The target was an HTH lysR-type domain-containing protein from Enterobacteriaceae.

Target sequence: MTTSRLHSLDIRLLRAFAVVAEENNISRAAQRLFISQPPLTRHIRHLEAQLGVTLFQRHSKGLILTDAGREVLEMIQPLLVLQNARWRH

Starting minibinder: SEDLLERLIAILNENPALFDLVIKLMLDLAIEFVLGGKKDEEEMIEEIYEEVEEIAEEEGLDEEEEEIIEEVAEEYVDYMRRRKRRRRRR

In silico complex, binder last:
């Protein structure tokens, strides 16, 4: 049961999360991802719901990672690099 | 962290059919590591290895494939533990 729920996670959502974390800004992240802001915001909210954790705190000057968000980001870096390596081989 | 990546790439290049399963396993392990942040690390790691065995059974992996998945889990768990230790020192 637990593993089948996690099988629905899309690694592309994790990449979107990583870009938002790097930019600290939804608009700049959307530009890097070549999408508009509304779908990017929905991807982040969907990921948070799927993981059961809050990844970002909203502040007047943009988004910042929560402690849980920082942990998730650091853990998924190898996954994101492996995904890119698959496309090259 | 780059050592981990090189070892995982080597494993997956030799076992390309396992790629999607390895990615899903690493994601599951990462989530359990984050969500179990207040648990004893040894207890959490033991539960992760039990999950790896369960996944191998569900997916019908042969002995060789299960050993490969266990190696991936061990390397990734070690990566996550090293990263956690470095943060405490800062």
């Amino acid at each position: 049961m637990t593993t089948s729920r996690l099988h629905s996670l899309d690694i592309r959502l994790l990449r979107a999360f990583a870009v938002v974390a790097e930019e600290n800004n939804i608009s700049r992240a959307a530009q890097r991802l070549f999408i508009s802001q509304p779908p990017l915001t929905r991807h982040i909210r969907h990921l948070e719901a799927q993981l059961g954790v809050t990844l970002f705190q909203r502040h007047s000057k943009g988004l910042i990672l929560t402690d849980a968000g920082r942990e998730v980001l650091e853990m998924i870096q190898p996954l994101l690099v492996l995904q890119n390596a698959r496309w090259r081989h | 962290s780059e050592d981990l990546l090189e070892r995982l790439i080597a494993i997956l290049n030799e076992n390309p059919a396992l790629f999607d399963l390895v990615i899903k396993l690493m994601l599951d392990l990462a989530i359990e590591f984050v969500l179990g942040g207040k648990k004893d690390e040894e207890e959490m790691i033991e539960e992760i290895y039990e999950e790896v065995e369960e996944i191998a059974e569900e997916e019908g992996l042969d002995e060789e494939e299960e050993e490969i998945i266990e190696e991936v889990a061990e390397e990734y768990v070690d990566y996550m533990r090293r990263r956690k230790r470095r943060r405490r020192r800062r």

All structures and outcomes here were computed by prediction, and none was measured in an experiment.

Round 1 made L8I, E51S and Y76L in the starting binder, and predicted binding was weaker. Binder L8 had rested on target L82, E51 had grazed target T3, and Y76 had hydrogen-bonded to the backbone of target M75. Leucine's side chain cannot make that bond, which may have mattered, but the variant could not be placed reliably, so its contacts were unknown.

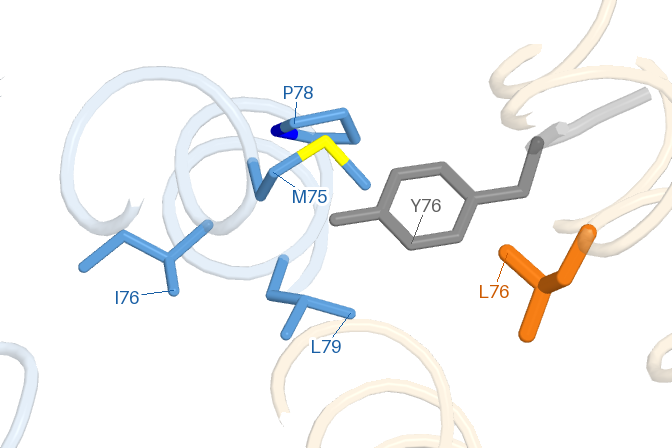
Y76L near target M75, I76, P78 and L79, with the old side chain gray, the new one orange and target residues blue. Dashes in these pictures mark polar contacts in a single prediction; the text goes by what most predictions agree on, which may be fewer bonds.

Round 2 paired F33I with Y76H and was computed to be unfavorable. Both original aromatics had engaged target M75, F33 by packing from helix 2 and Y76 by hydrogen bonding from helix 4. Again no dependable pose emerged. The smaller replacements may have been unable to hold that part of the target helix.

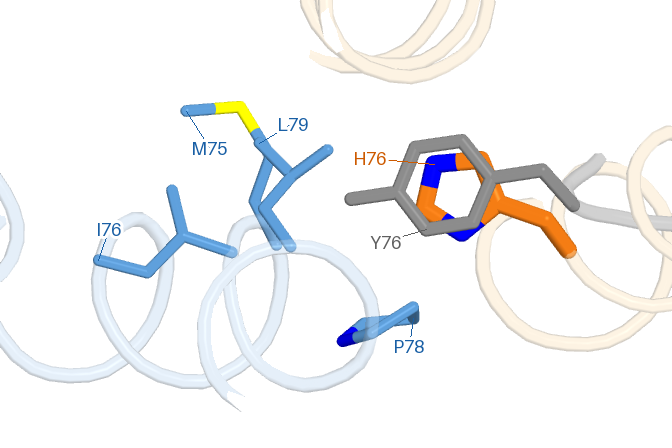
Y76H beside target M75, I76, P78 and L79.

With L5M, I9N and Y79L in round 3, computed binding went down. In binder helix 1, L5 had met target V81 and I9 target A85, while Y79 had lain against target P78 and bonded to the target's E74 backbone. Losing that hydroxyl or making position 9 polar could have hurt, but the new pose was too uncertain to tell. The starting design remained the baseline.

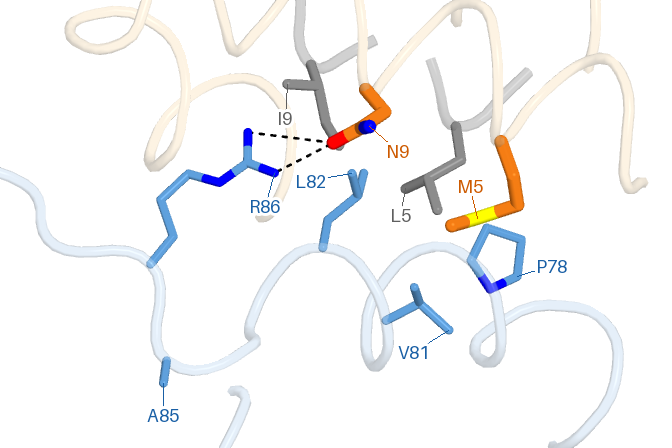
L5M and I9N with target P78, V81, L82, A85 and R86.

Round 4 introduced E14G, I31V and R83V, and the modelled interface improved. Binder R83 had packed and formed a salt bridge with target E74, whereas valine packed against both E74 and M75, and the binder's R86 took over the bridge. V31 retained only target L9 of I31's partners L6, L9 and L51, and loop position 14 had no stable contact either way. Extra nonpolar cover for M75 was a plausible benefit, though no edit was isolated. All three entered the baseline.

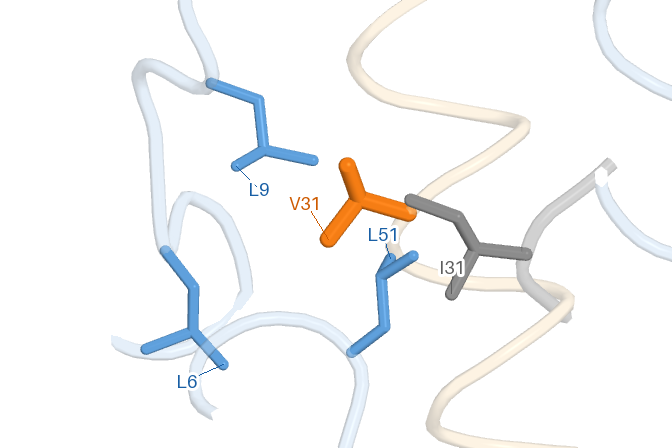
I31V among target L6, L9 and L51.

In round 5, I23V and K84N were predicted to impair binding severely. Binder I23, in helix 2, had touched target L79 and L82, and the shorter valine exchanged L82 for target I11. N84 lost the lysine's faint contact with target E71 and M75. Uncovering L82 may have contributed, although these modest shifts did not fully explain so large a drop.

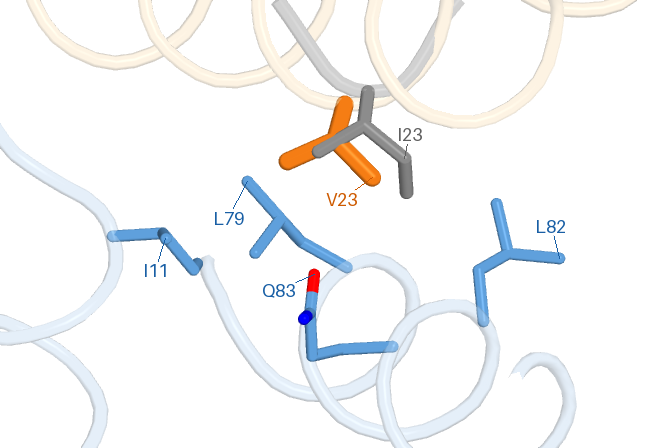
I23V with target I11, L79, L82 and Q83.

Round 6 tried I23M with R87L, and predicted binding was stronger. The long, flexible methionine gave up target L79 but kept L82 and reached Q83, while binder Y76 picked up L79. L87 still leaned on target E71, without the arginine's packing on target R70 or its bridge to E74. Together with round 5, this suggested that reaching L82 from position 23 was useful, though R87L may have contributed too. Both edits were kept.

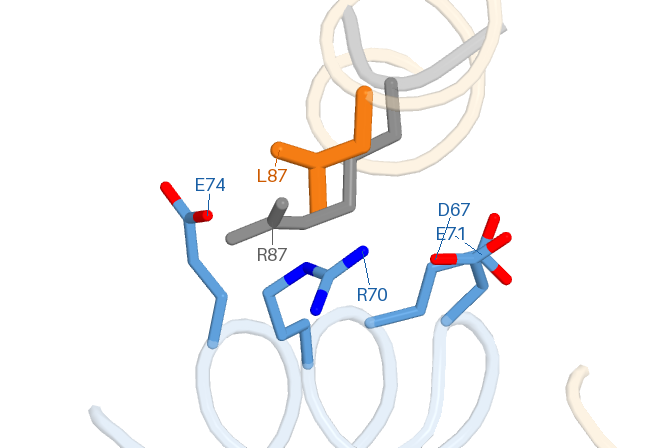
R87L alongside target D67, R70, E71 and E74.

A30L, R81F and K84R followed in round 7, and computed binding went up. Binder A30 had only brushed target L79, but leucine reached target L14, M75 and L79. Position 81 still had no lasting contact, and position 84 remained marginal. The likeliest explanation was that leucine filled a hydrophobic space alanine had left open. The three edits together formed the new baseline.

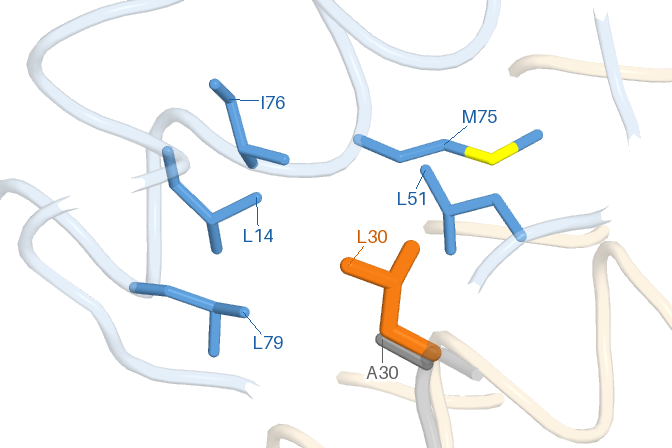
A30L amid target L14, L51, M75, I76 and L79.

Round 8 combined I9D, D28E and L30Y, and the modelled interface deteriorated sharply. Binder D9 traded packing on target A85 for a hydrogen bond to target H89, and E28 lost a glancing contact with target L6. Y30 met target L9, M75, I76 and L79, while binder V34 came away from target L51, V53 and V72. The bulky tyrosine may have wedged helix 2 outward, though the new charge at position 9 could also have been costly.

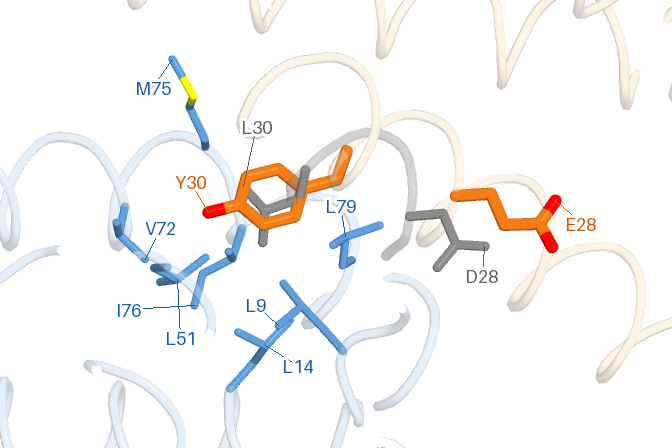
L30Y and D28E with target L9, L14, L51, V72, M75, I76 and L79.

P16G and L25R, in round 9, left predicted binding about the same. Binder position 16 skimmed target R86 as either residue, and position 25 had no persistent partner, which probably explained why it accepted a charge. The baseline was retained.

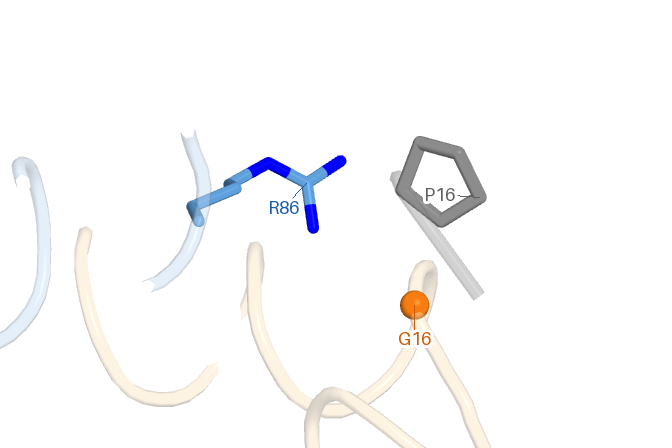
P16G near target R86, with the old binder laid onto the new pose.

Round 10 brought F33V, V83R and R86K, a set computed to be unfavorable. Binder V33 lost the phenylalanine's packing on target M75, and K86 lost the salt bridge to target E74. R83 kept its packing and bridged to target E71, but binder Y79 also slipped off M75. The new charge pair apparently could not offset these losses, and the set was dropped.

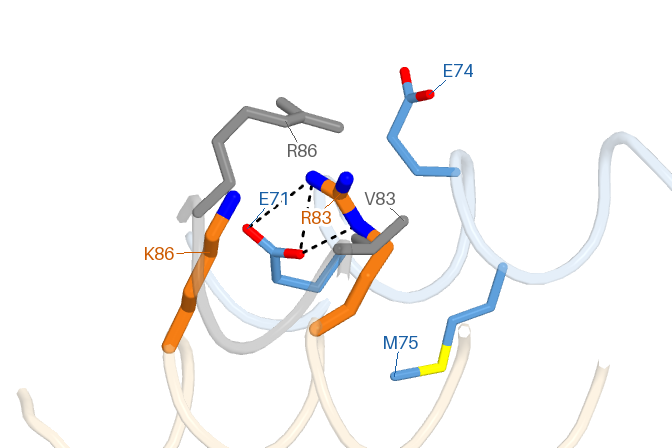
V83R and R86K facing target E71, E74 and M75.

After D3M and I9V in round 11, computed binding was essentially unchanged. Binder position 3 stayed clear of the target. V9 no longer packed on target A85, but binder L5 and L8 gained contact with target L82, so helix 1 seemed able to redistribute its packing. Neither edit was carried forward.

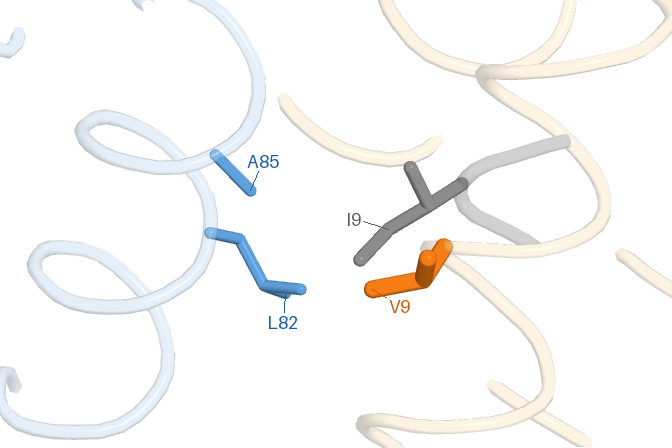
I9V next to target L82 and A85.

Round 12 tested N13A and K24D, which were computed to be neutral. The binder's loop lost a light touch on target H89, while D24, unlike the lysine, packed against and hydrogen-bonded to target H7. That added polar contact brought no net gain, perhaps because water competes well for such groups. The baseline stood.

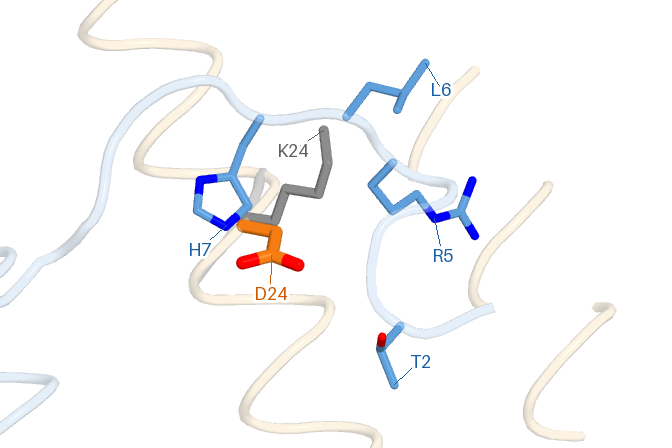
K24D with target T2, R5, L6 and H7.

In round 13, N13A with F19Y made little difference to predicted binding. A13 again lost target H89. Binder F19 had packed on target L82 and R86, whereas tyrosine kept only R86, and binder D20 lost its salt bridge to that arginine. The bridge therefore appeared dispensable in this setting. The pair was not kept.

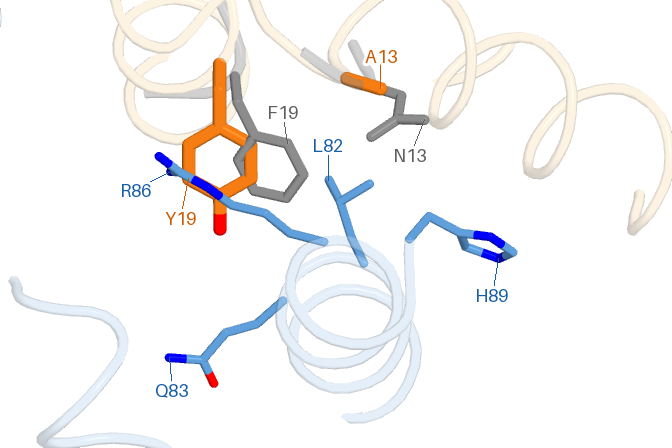
F19Y and N13A near target L82, Q83, R86 and H89.

Round 14 grouped P16G, F19Y and L25R, and the modelled interface held level. This time binder Y19 packed on both target L82 and R86, as phenylalanine had, while positions 16 and 25 behaved as in round 9. Either aromatic ring seemed adequate, and the baseline stayed.

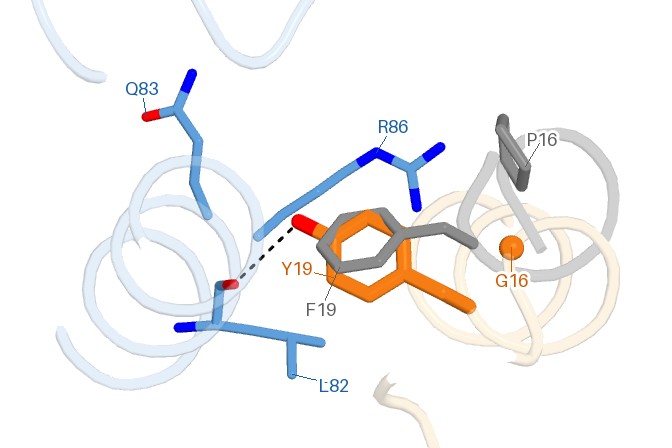
F19Y and P16G beside target L82, Q83 and R86.

For N13A, F19Y and L35A in round 15, computed binding hardly moved. Binder Y19 kept the ring's packing and added hydrogen bonds to the backbone of target L82 and Q83. A13 lost target H89, and A35 still reached target L51 despite its smaller size. The new bonds may only have repaid the cost of taking the hydroxyl out of water. None of the edits was adopted.

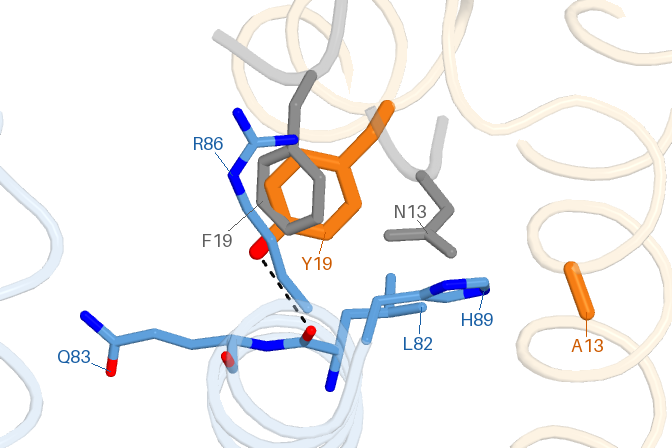
F19Y and N13A with target L82, Q83, R86 and H89.

Round 16 made F33L and Y76V, and predicted binding was far weaker. Binder L33 still packed on target M75, but V76 lost the tyrosine's bond to the M75 backbone and only grazed target P78 and L79. That pointed to position 76, where leucine and histidine had also accompanied losses, although it was never edited alone. The baseline was unchanged.

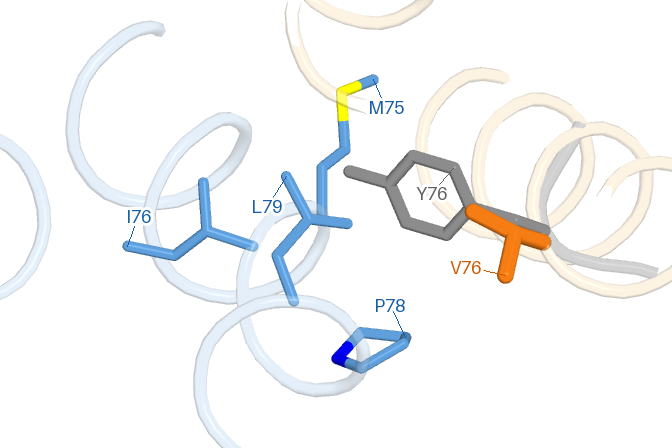
Y76V against target M75, I76, P78 and L79.

The best design was the baseline from round 7, carrying E14G, I23M, A30L, I31V, R81F, R83V, K84R and R87L. Its predicted binding was far stronger than the starting design's, and its interface was modelled with confidence.

Final sequence: SEDLLERLIAILNGNPALFDLVMKLMLDLLVEFVLGGKKDEEEMIEEIYEEVEEIAEEEGLDEEEEEIIEEVAEEYVDYMFRVRRRLRRR

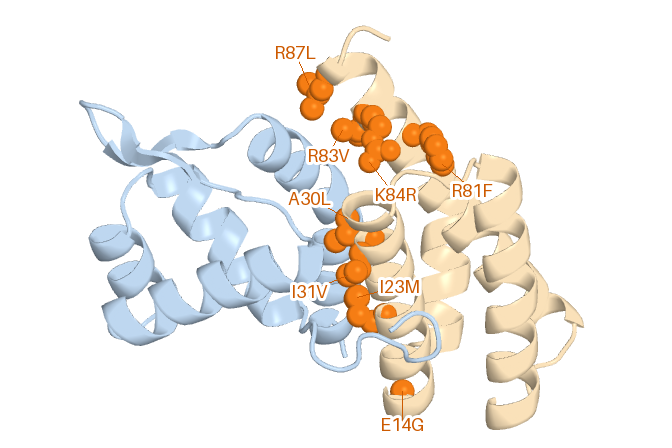
The final complex, with the target pale blue, the binder pale orange and side chains that differ from the start as orange spheres.

Overall, the predictions favored a continuous nonpolar face on binder helix 2. That meant an aromatic at 19 and methionine at 23 around target L82, leucine at 30 among target L14, M75 and L79, and phenylalanine at 33 on M75. Valines at 31 and 34 covered the patch that included target L9, L51 and V72.

On binder helix 4, they favored tyrosines at 76 and 79, whose rings packed while their hydroxyls could bond to the target's M75 and E74 backbone. Nonpolar residues at 80 and 83 added cover for M75, with leucine at 87 against target E71 and arginines at 86 and 88 pairing with target E74 and E71.

Since the edits came in groups, the cautions were inferences: avoid replacing either tyrosine, shrinking positions 23 or 33, crowding position 30 with a large ring, or making position 9 polar. Extra hydrogen bonds from positions 19 and 24 brought no predicted advantage.